The target was a TNFR-Cys domain-containing protein from Cyprininae.

Target sequence: SCLVRTYTNAPNGFTECLPCSVCDPSDGLRVKQICTLISDTVCGPLPGYYCIDLLSNCKRAMKHSSCSPGQYISQTGTEFRDTVCDDCPAGSYSDGTFCKLHTK

Starting nanobody, numbered sequentially along the chain: QVQLQESGGGLVQAGGSLRLSCTTSGLTFSTSQLSWFRQAPGEEREFVGAIVGRGGRTDYADSVKGRFTISRDNAKNTFYLQMNSLKTEDTAVYYCAARVLSSSGGGGLEVYWGQGTQVTVSS

Predicted structure:
């Protein structure tokens, strides 16, 4: 049987005990599913972060970008995508969230 | 069609420096996540660092922080990994990768990988 903080990846009767993965908050991660005897820990990004490690199990995340003055949020960030910022149209301005028309 | 190709790998003595290049085509730098990974023999591929967003924000694995720097040149469609103070533990095949993060096509996020370049650090 496997020791504490280990799991088996061989469900068909051959057992190898592997160390459970750790979801380190300093890497932008939280635990989505705890490690079990037959299943490794599953990590996901902290709220406001997205995965940047490009692998099947999220092992590194980065905080969503803020938009600069003069830009707006054209697409909000997700667990796998950063915030998308676009420039405000001519005749408008922004503090980084929404474009507002200039008053005359 | 998105393509990535690494270059600049080779043999270097411990304490030395090496710069890797990743030449890309078919992607937009300002909206893509551009990353470096490495894989040592017998180990899983591991994250090295990334450069993201219009502002060029970077993040690095703790094992390379302070020694490695990622940069990009939008005009040349190329991004780089500058590796300083190399250690024998840095020996690996290095891969560049891109996650296309915006309106680049129908179906959501896509990840593209280069073929890899060997870096060998001798003592």
């Amino acid at each position: 049987s496997c020791l504490v903080r280990t799991y088996t990846n061989a469900p068909n009767g051959f057992t190898e005990c592997l160390p459970c993965s750790v979801c380190d908050p300093s890497d932008g991660l939280r635990v989505k599913q705890i490690c079990t005897l037959i299943s490794d820990t599953v990590c996901g990004p902290l709220p406001g972060y997205y995965c940047i490690d490009l692998l099947s199990n999220c092992k590194r995340a980065m905080k969503h970008s803020s938009c600069s003055p003069g830009q707006y949020i054209s697409q909000t960030g997700t667990e796998f995508r950063d915030t998308v910022c676009d420039d405000c149209p001519a005749g408008s301005y922004s503090d980084g969230t929404f474009c507002k028309l200039h008053t005359k | 069609q998105v393509q990535l190709q690494e270059s600049g790998g080779g043999l270097v003595q411990a304490g030395g420096s090496l710069r890797l290049s990743c030449t890309t085509s078919g992607l937009t730098f300002s909206t893509s996540q551009l990353s470096w990974f490495r894989q040592a023999p017998g180990e899983e591929r591991e994250f090295v660092g990334a450069i993201v967003g219009r502002g060029g924000r970077t993040d690095y694995a703790d094992s390379v922080k302070g020694r490695f720097t990622i940069s990009r040149d939008n005009a040349k469609n190329t991004f780089y990994l500058q590796m300083n103070s190399l250690k024998t533990e840095d020996t690996a095949v290095y891969y560049c990768a891109a996650r296309v993060l915006s309106s680049s096509g129908g179906g959501g996020l896509e990840v593209y990988w280069g073929q890899g370049t060997q870096v060998t650090v001798s003592s």

All structures and effects on binding were computational predictions, not measurements.

Upon R57Q/T58M/R99V/V111Y, the complex was predicted to form less readily. Binder R57 had made a salt bridge with target D82 and hydrogen bonds to S65 and the K63 backbone, while binder R99 had bonded to the target backbone at C51 and F80. The variant could not be placed reliably, and losing the arginines was one plausible cause.

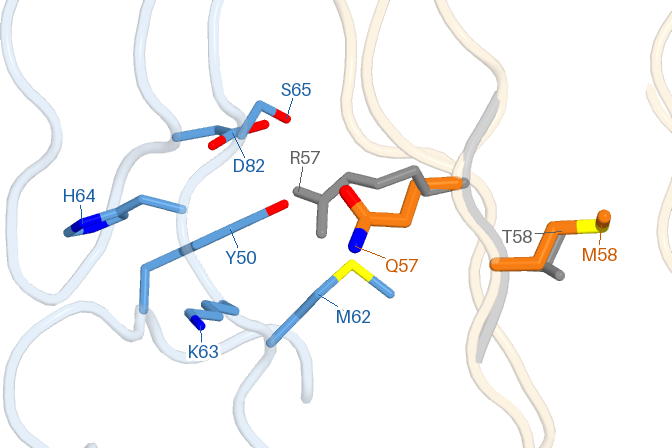
R57Q and T58M, overlaid on the earlier pose near target M62, S65 and D82, with old side chains gray, new ones orange and target residues blue. The close-ups each come from a single predicted structure, whose polar contacts are dashed; the description keeps to bonds found in a majority of the models.

Taken on its own, R57Y appeared to disfavor binding in the prediction, and left the pose uncertain. Tyrosine lacks the charge to pair with target D82, which suggested that this CDR2 position benefited from arginine's guanidinium group.

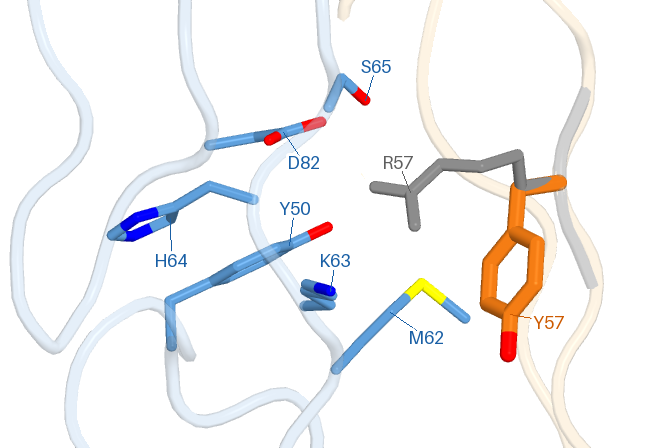
R57Y, overlaid on the earlier pose near target M62, K63, S65 and D82.

The Q33V/A50E/R57Y/V111I variant was expected to leave the binder less able to bind. It repeated the tyrosine edit, removed binder Q33's hydrogen bond to the target I52 backbone and put an acid near that hydrophobic residue. No dependable structure emerged to tell these effects apart.

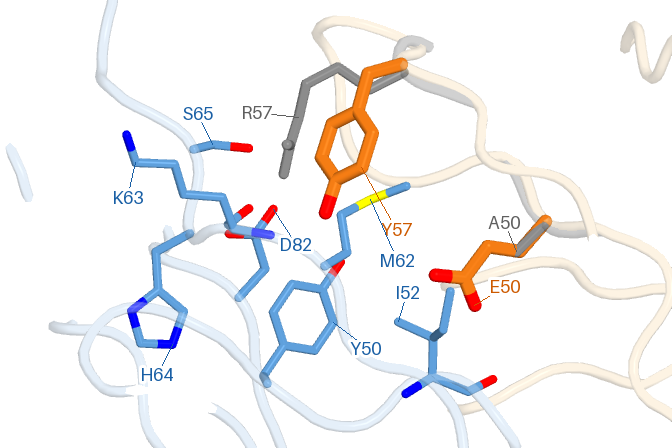
R57Y and A50E, overlaid on the earlier pose near target I52, M62 and D82.

For R99F, the computed effect on binding was unfavorable. This CDR3 arginine had rested against target L54 while making its backbone hydrogen bonds. A phenyl ring can offer nonpolar contact but cannot donate such bonds, which may explain why no clear pose remained.

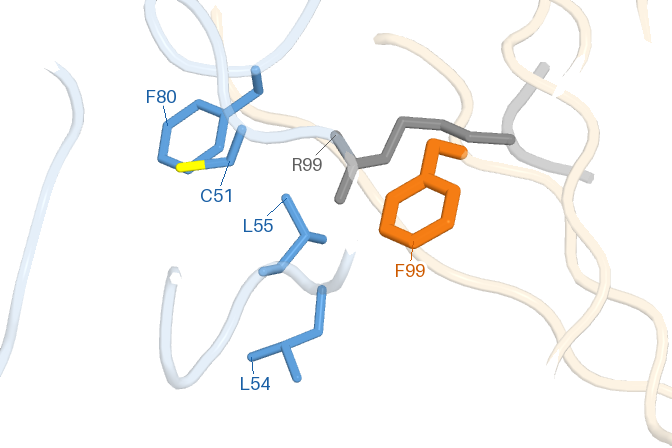
R99F beside target C51, L54 and F80.

With S35N engineered in, the binder was predicted to be a tighter partner. The CDR1 serine had only grazed target I52 and L54, whereas asparagine hydrogen-bonded to the backbone of both and lay against L54. The longer amide apparently reached groups that the hydroxyl could not. Nearby, binder Q33 moved from target I52 to Y50 and the F80 backbone. This variant became the baseline.

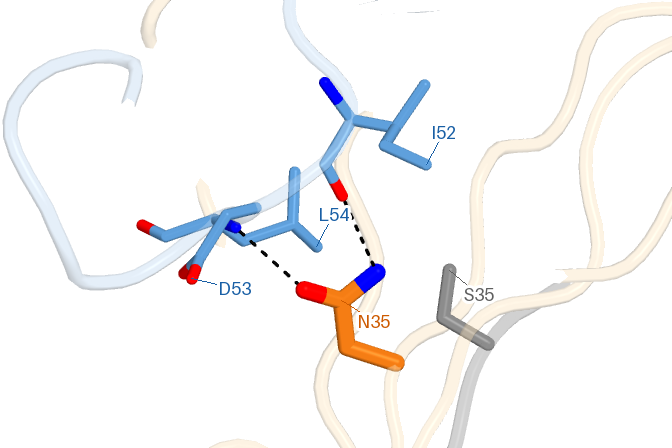
S35N beside target I52, D53 and L54.

Upon Q33N/V100P/S102R/L109D, the modelled complex formed more readily. In CDR3, R102 met target V84 and formed a salt bridge with D86, where serine had made no lasting contact. Binder N33 traded glutamine's contacts for target I52 and L54, including a hydrogen bond to the I52 backbone. Binder P100 and D109 only brushed target R81, and the leucine's contact with target F80 was lost. The new charge pair was a likely contributor, though it was not isolated. All four edits entered the baseline.

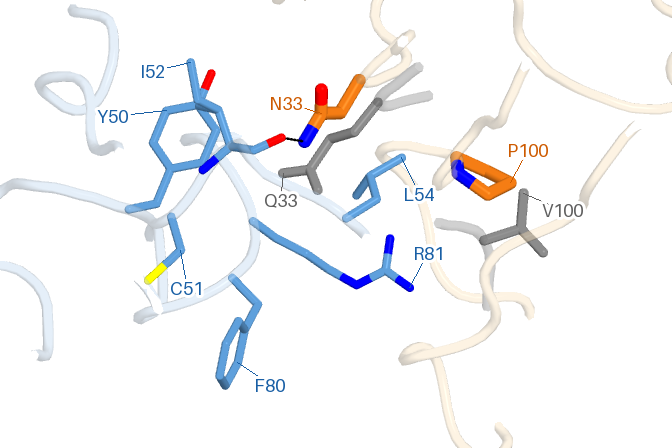
Q33N and V100P near target Y50, I52, L54 and R81.

Taken together, N33R/R102Y/S103P/G108F were predicted to disfavor binding strongly. They removed the charge that paired with target D86, put a long cation where a small amide had met target I52, and enlarged a glycine whose backbone had bonded to target R81. With the pose unresolved, any of these could have mattered.

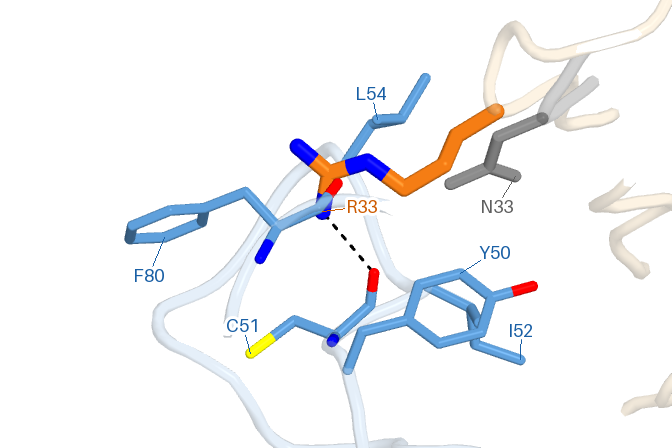
N33R beside target Y50, I52 and L54.

The R54A/A97I/L101V/D109S variant was expected to bind less well than the baseline. Binder I97 gained contact with target L54 and L55, but the shorter V101 lost leucine's contacts with target D82 and V84 and its backbone hydrogen bond to R81. Binder R102 also lost its salt bridge. These losses seemed to outweigh the added nonpolar contact.

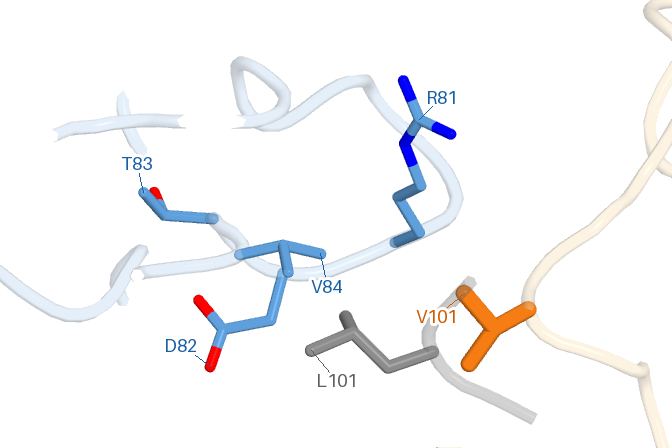
L101V beside target R81, D82 and V84.

For N33D/N35S/R102V/D109L, the predicted effect was unfavorable. Binder S35 still touched target L54 but lacked asparagine's hydrogen bonds, and V102 kept target V84 without the bridge to D86. Binder D33 bonded to target Y50 instead of I52, and L109 regained target F80. Nonpolar contact apparently did not make up for the missing polar links.

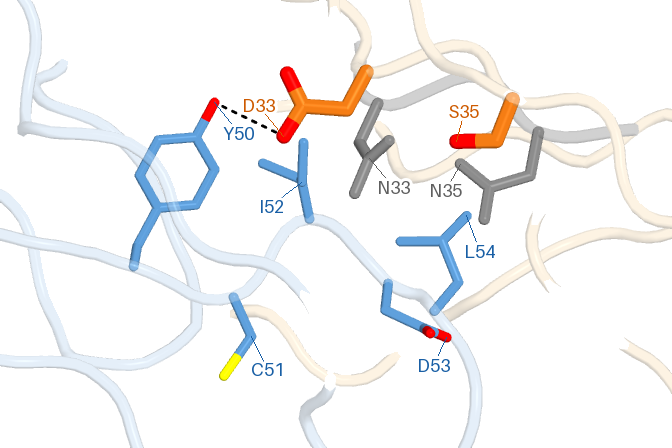
N33D and N35S near target Y50, I52 and L54.

With A50L/V111I built in, the target was predicted to find the binder a tighter partner. In CDR2, alanine had scarcely reached target I52, whereas leucine lay against both I52 and D53. Binder I111 met target L54 as valine had. Binder N33 shifted its hydrogen bond to target Y50, and binder N35 and F47 gained contact with target D53 and L55, respectively. Filling space at position 50 was the more visible change, but neither edit was tested alone. Both joined the baseline.

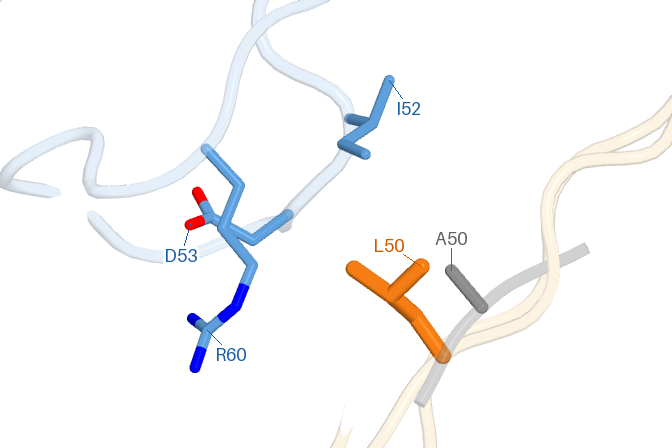
A50L beside target I52, D53 and R60.

Upon R54G/P100V, the complex was computed to form less readily. In this baseline, binder R54 touched target S65, paired with D82 and bonded to the T83 backbone, and glycine kept none of this. Binder L101 also lost its hold on target R81 and D82, perhaps because the neighboring proline had helped shape CDR3.

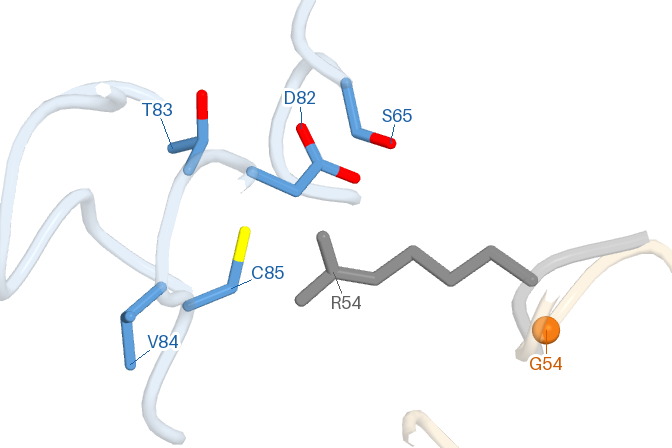
R54G beside target S65, D82 and T83.

By itself, N35L appeared strongly unfavorable in the prediction, and no trustworthy pose was found. Leucine is close to asparagine in size, but its side chain cannot hydrogen-bond to the target backbone at I52 and L54. Together with the result for serine, this implied that the position needed both reach and polarity.

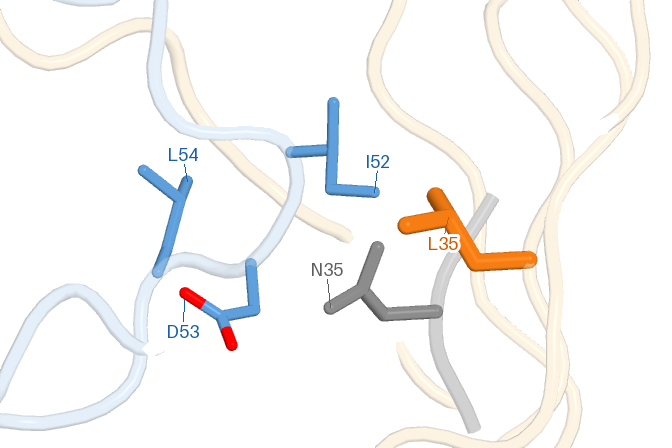
N35L beside target I52, D53 and L54.

The N33M/N35K/V52M/R99L variant was expected to leave the binder far less able to bind. It replaced both CDR1 amides, a valine lying against target I52 and M62, and an arginine spanning target L54, F80 and R81. Its placement was uncertain, although the earlier single edits made the loss of binder N35 and R99 reasonable suspects.

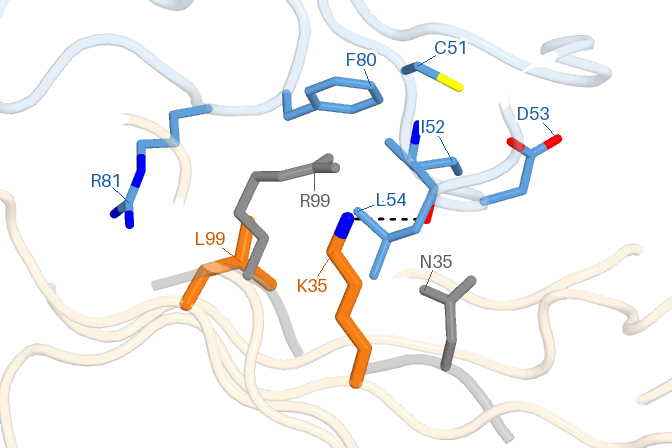
N35K and R99L near target I52, L54, F80 and R81.

For L50Y/R57W, the computed effect was strongly unfavorable. The tyrosine kept target I52 but lost D53, and the tryptophan only skimmed target M62, against which arginine had rested. Binder N35 lost its bond to target I52, while binder F47 and D59 lost close contact with target R60. The large rings may have pushed the surfaces apart.

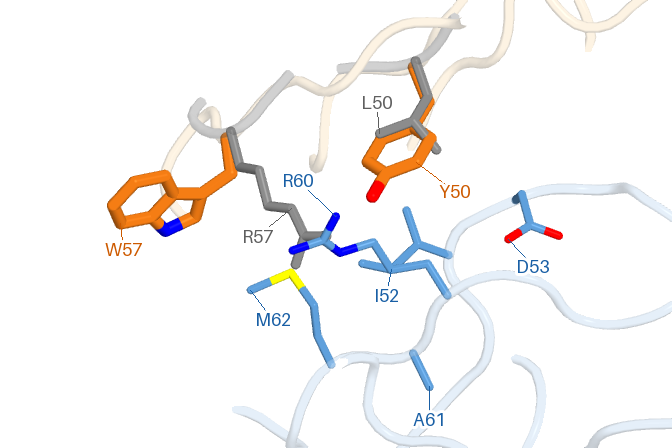
L50Y and R57W near target I52, D53, R60 and M62.

With S103L introduced, the binder was predicted to be an essentially unchanged partner. The backbone at this CDR3 position bonded to target Q75 with either residue. Leucine added contact with target Q75 and R81, and the contacts did not explain why this brought no gain. The baseline kept serine.

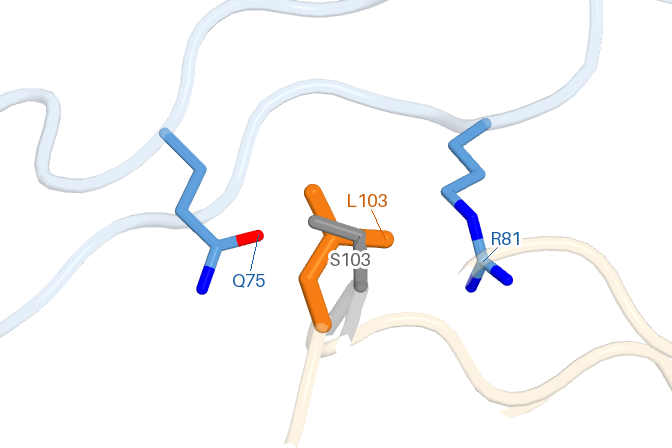
S103L beside target Q75 and R81.

Upon N33D/L50Q, the complex was predicted to form far less readily, with no well-defined arrangement. The amide bonded to target Y50 had become an acid, and the leucine against target I52 had become polar. Either could have raised the cost of shedding water at the interface.

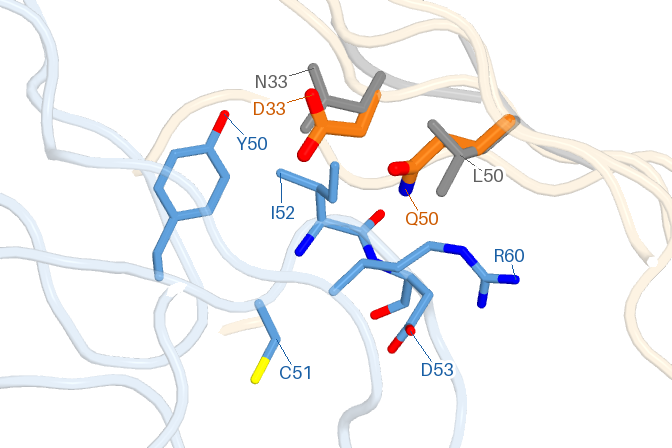
L50Q and N33D, overlaid on the earlier pose near target Y50, I52 and D53.

As a pair, N33K/R102H were computed to disfavor binding strongly. Lysine put a long, charged chain where asparagine had bonded to target Y50, and histidine, shorter than arginine and mostly neutral, was probably a poor partner for target D86. The pose was too uncertain to confirm either explanation.

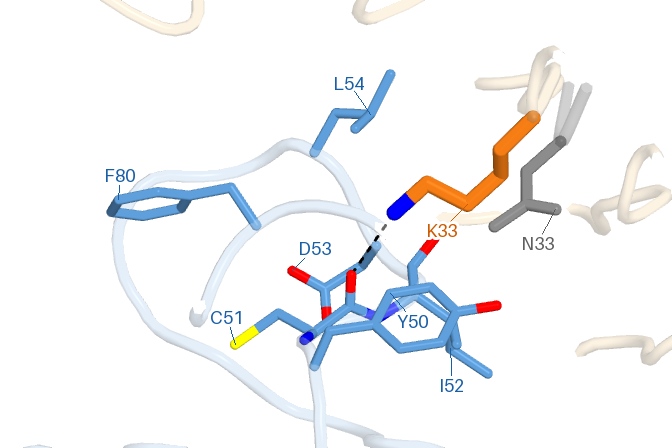
N33K beside target Y50, I52 and F80.

The best design carried Q33N/S35N/A50L/V100P/S102R/L109D/V111I. It was predicted to bind far better than the starting nanobody, and its interface was modelled with moderate confidence.

Its sequence: QVQLQESGGGLVQAGGSLRLSCTTSGLTFSTSNLNWFRQAPGEEREFVGLIVGRGGRTDYADSVKGRFTISRDNAKNTFYLQMNSLKTEDTAVYYCAARPLRSSGGGGDEIYWGQGTQVTVSS

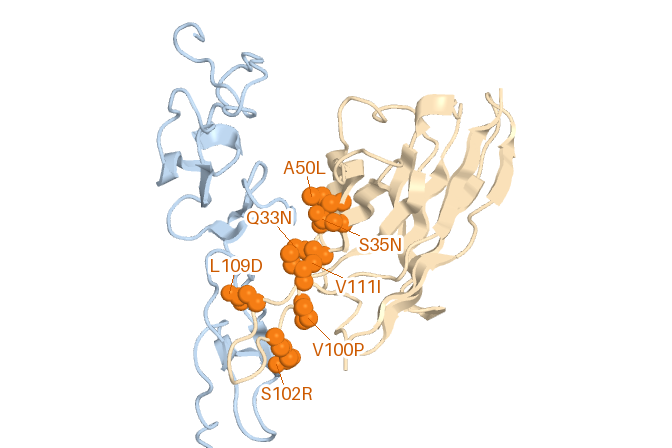
The whole final complex, with the target pale blue, the binder pale orange and side chains that differ from the start as orange spheres.

The predictions favored a binder that met the target's I52 to L55 loop with both hydrogen bonds and nonpolar contact. The clearest preference was for asparagine at binder position 35, bonded to that loop's backbone. Around it, binder F37, F47, L50, V52 and I111 supplied hydrophobic surface, and the small, neutral N33 bonded to target Y50.

Beyond that loop, the favored design matched charges, pairing binder R54 with target D82, R102 with target D86, D59 with target R60 and D109 with target R81, while binder L101 lay against target D82 and V84. Single edits to the starting design supported keeping the arginines at binder positions 57 and 99. The preferences at 33, 50, 54, 101 and 102 rested on combined edits and were less certain.

The predictions argued against replacing the amide at 35 or exchanging the interface arginines for uncharged residues. More tentatively, they also argued against a charge at 33, an aromatic or polar side chain at 50 and a shorter one at 101.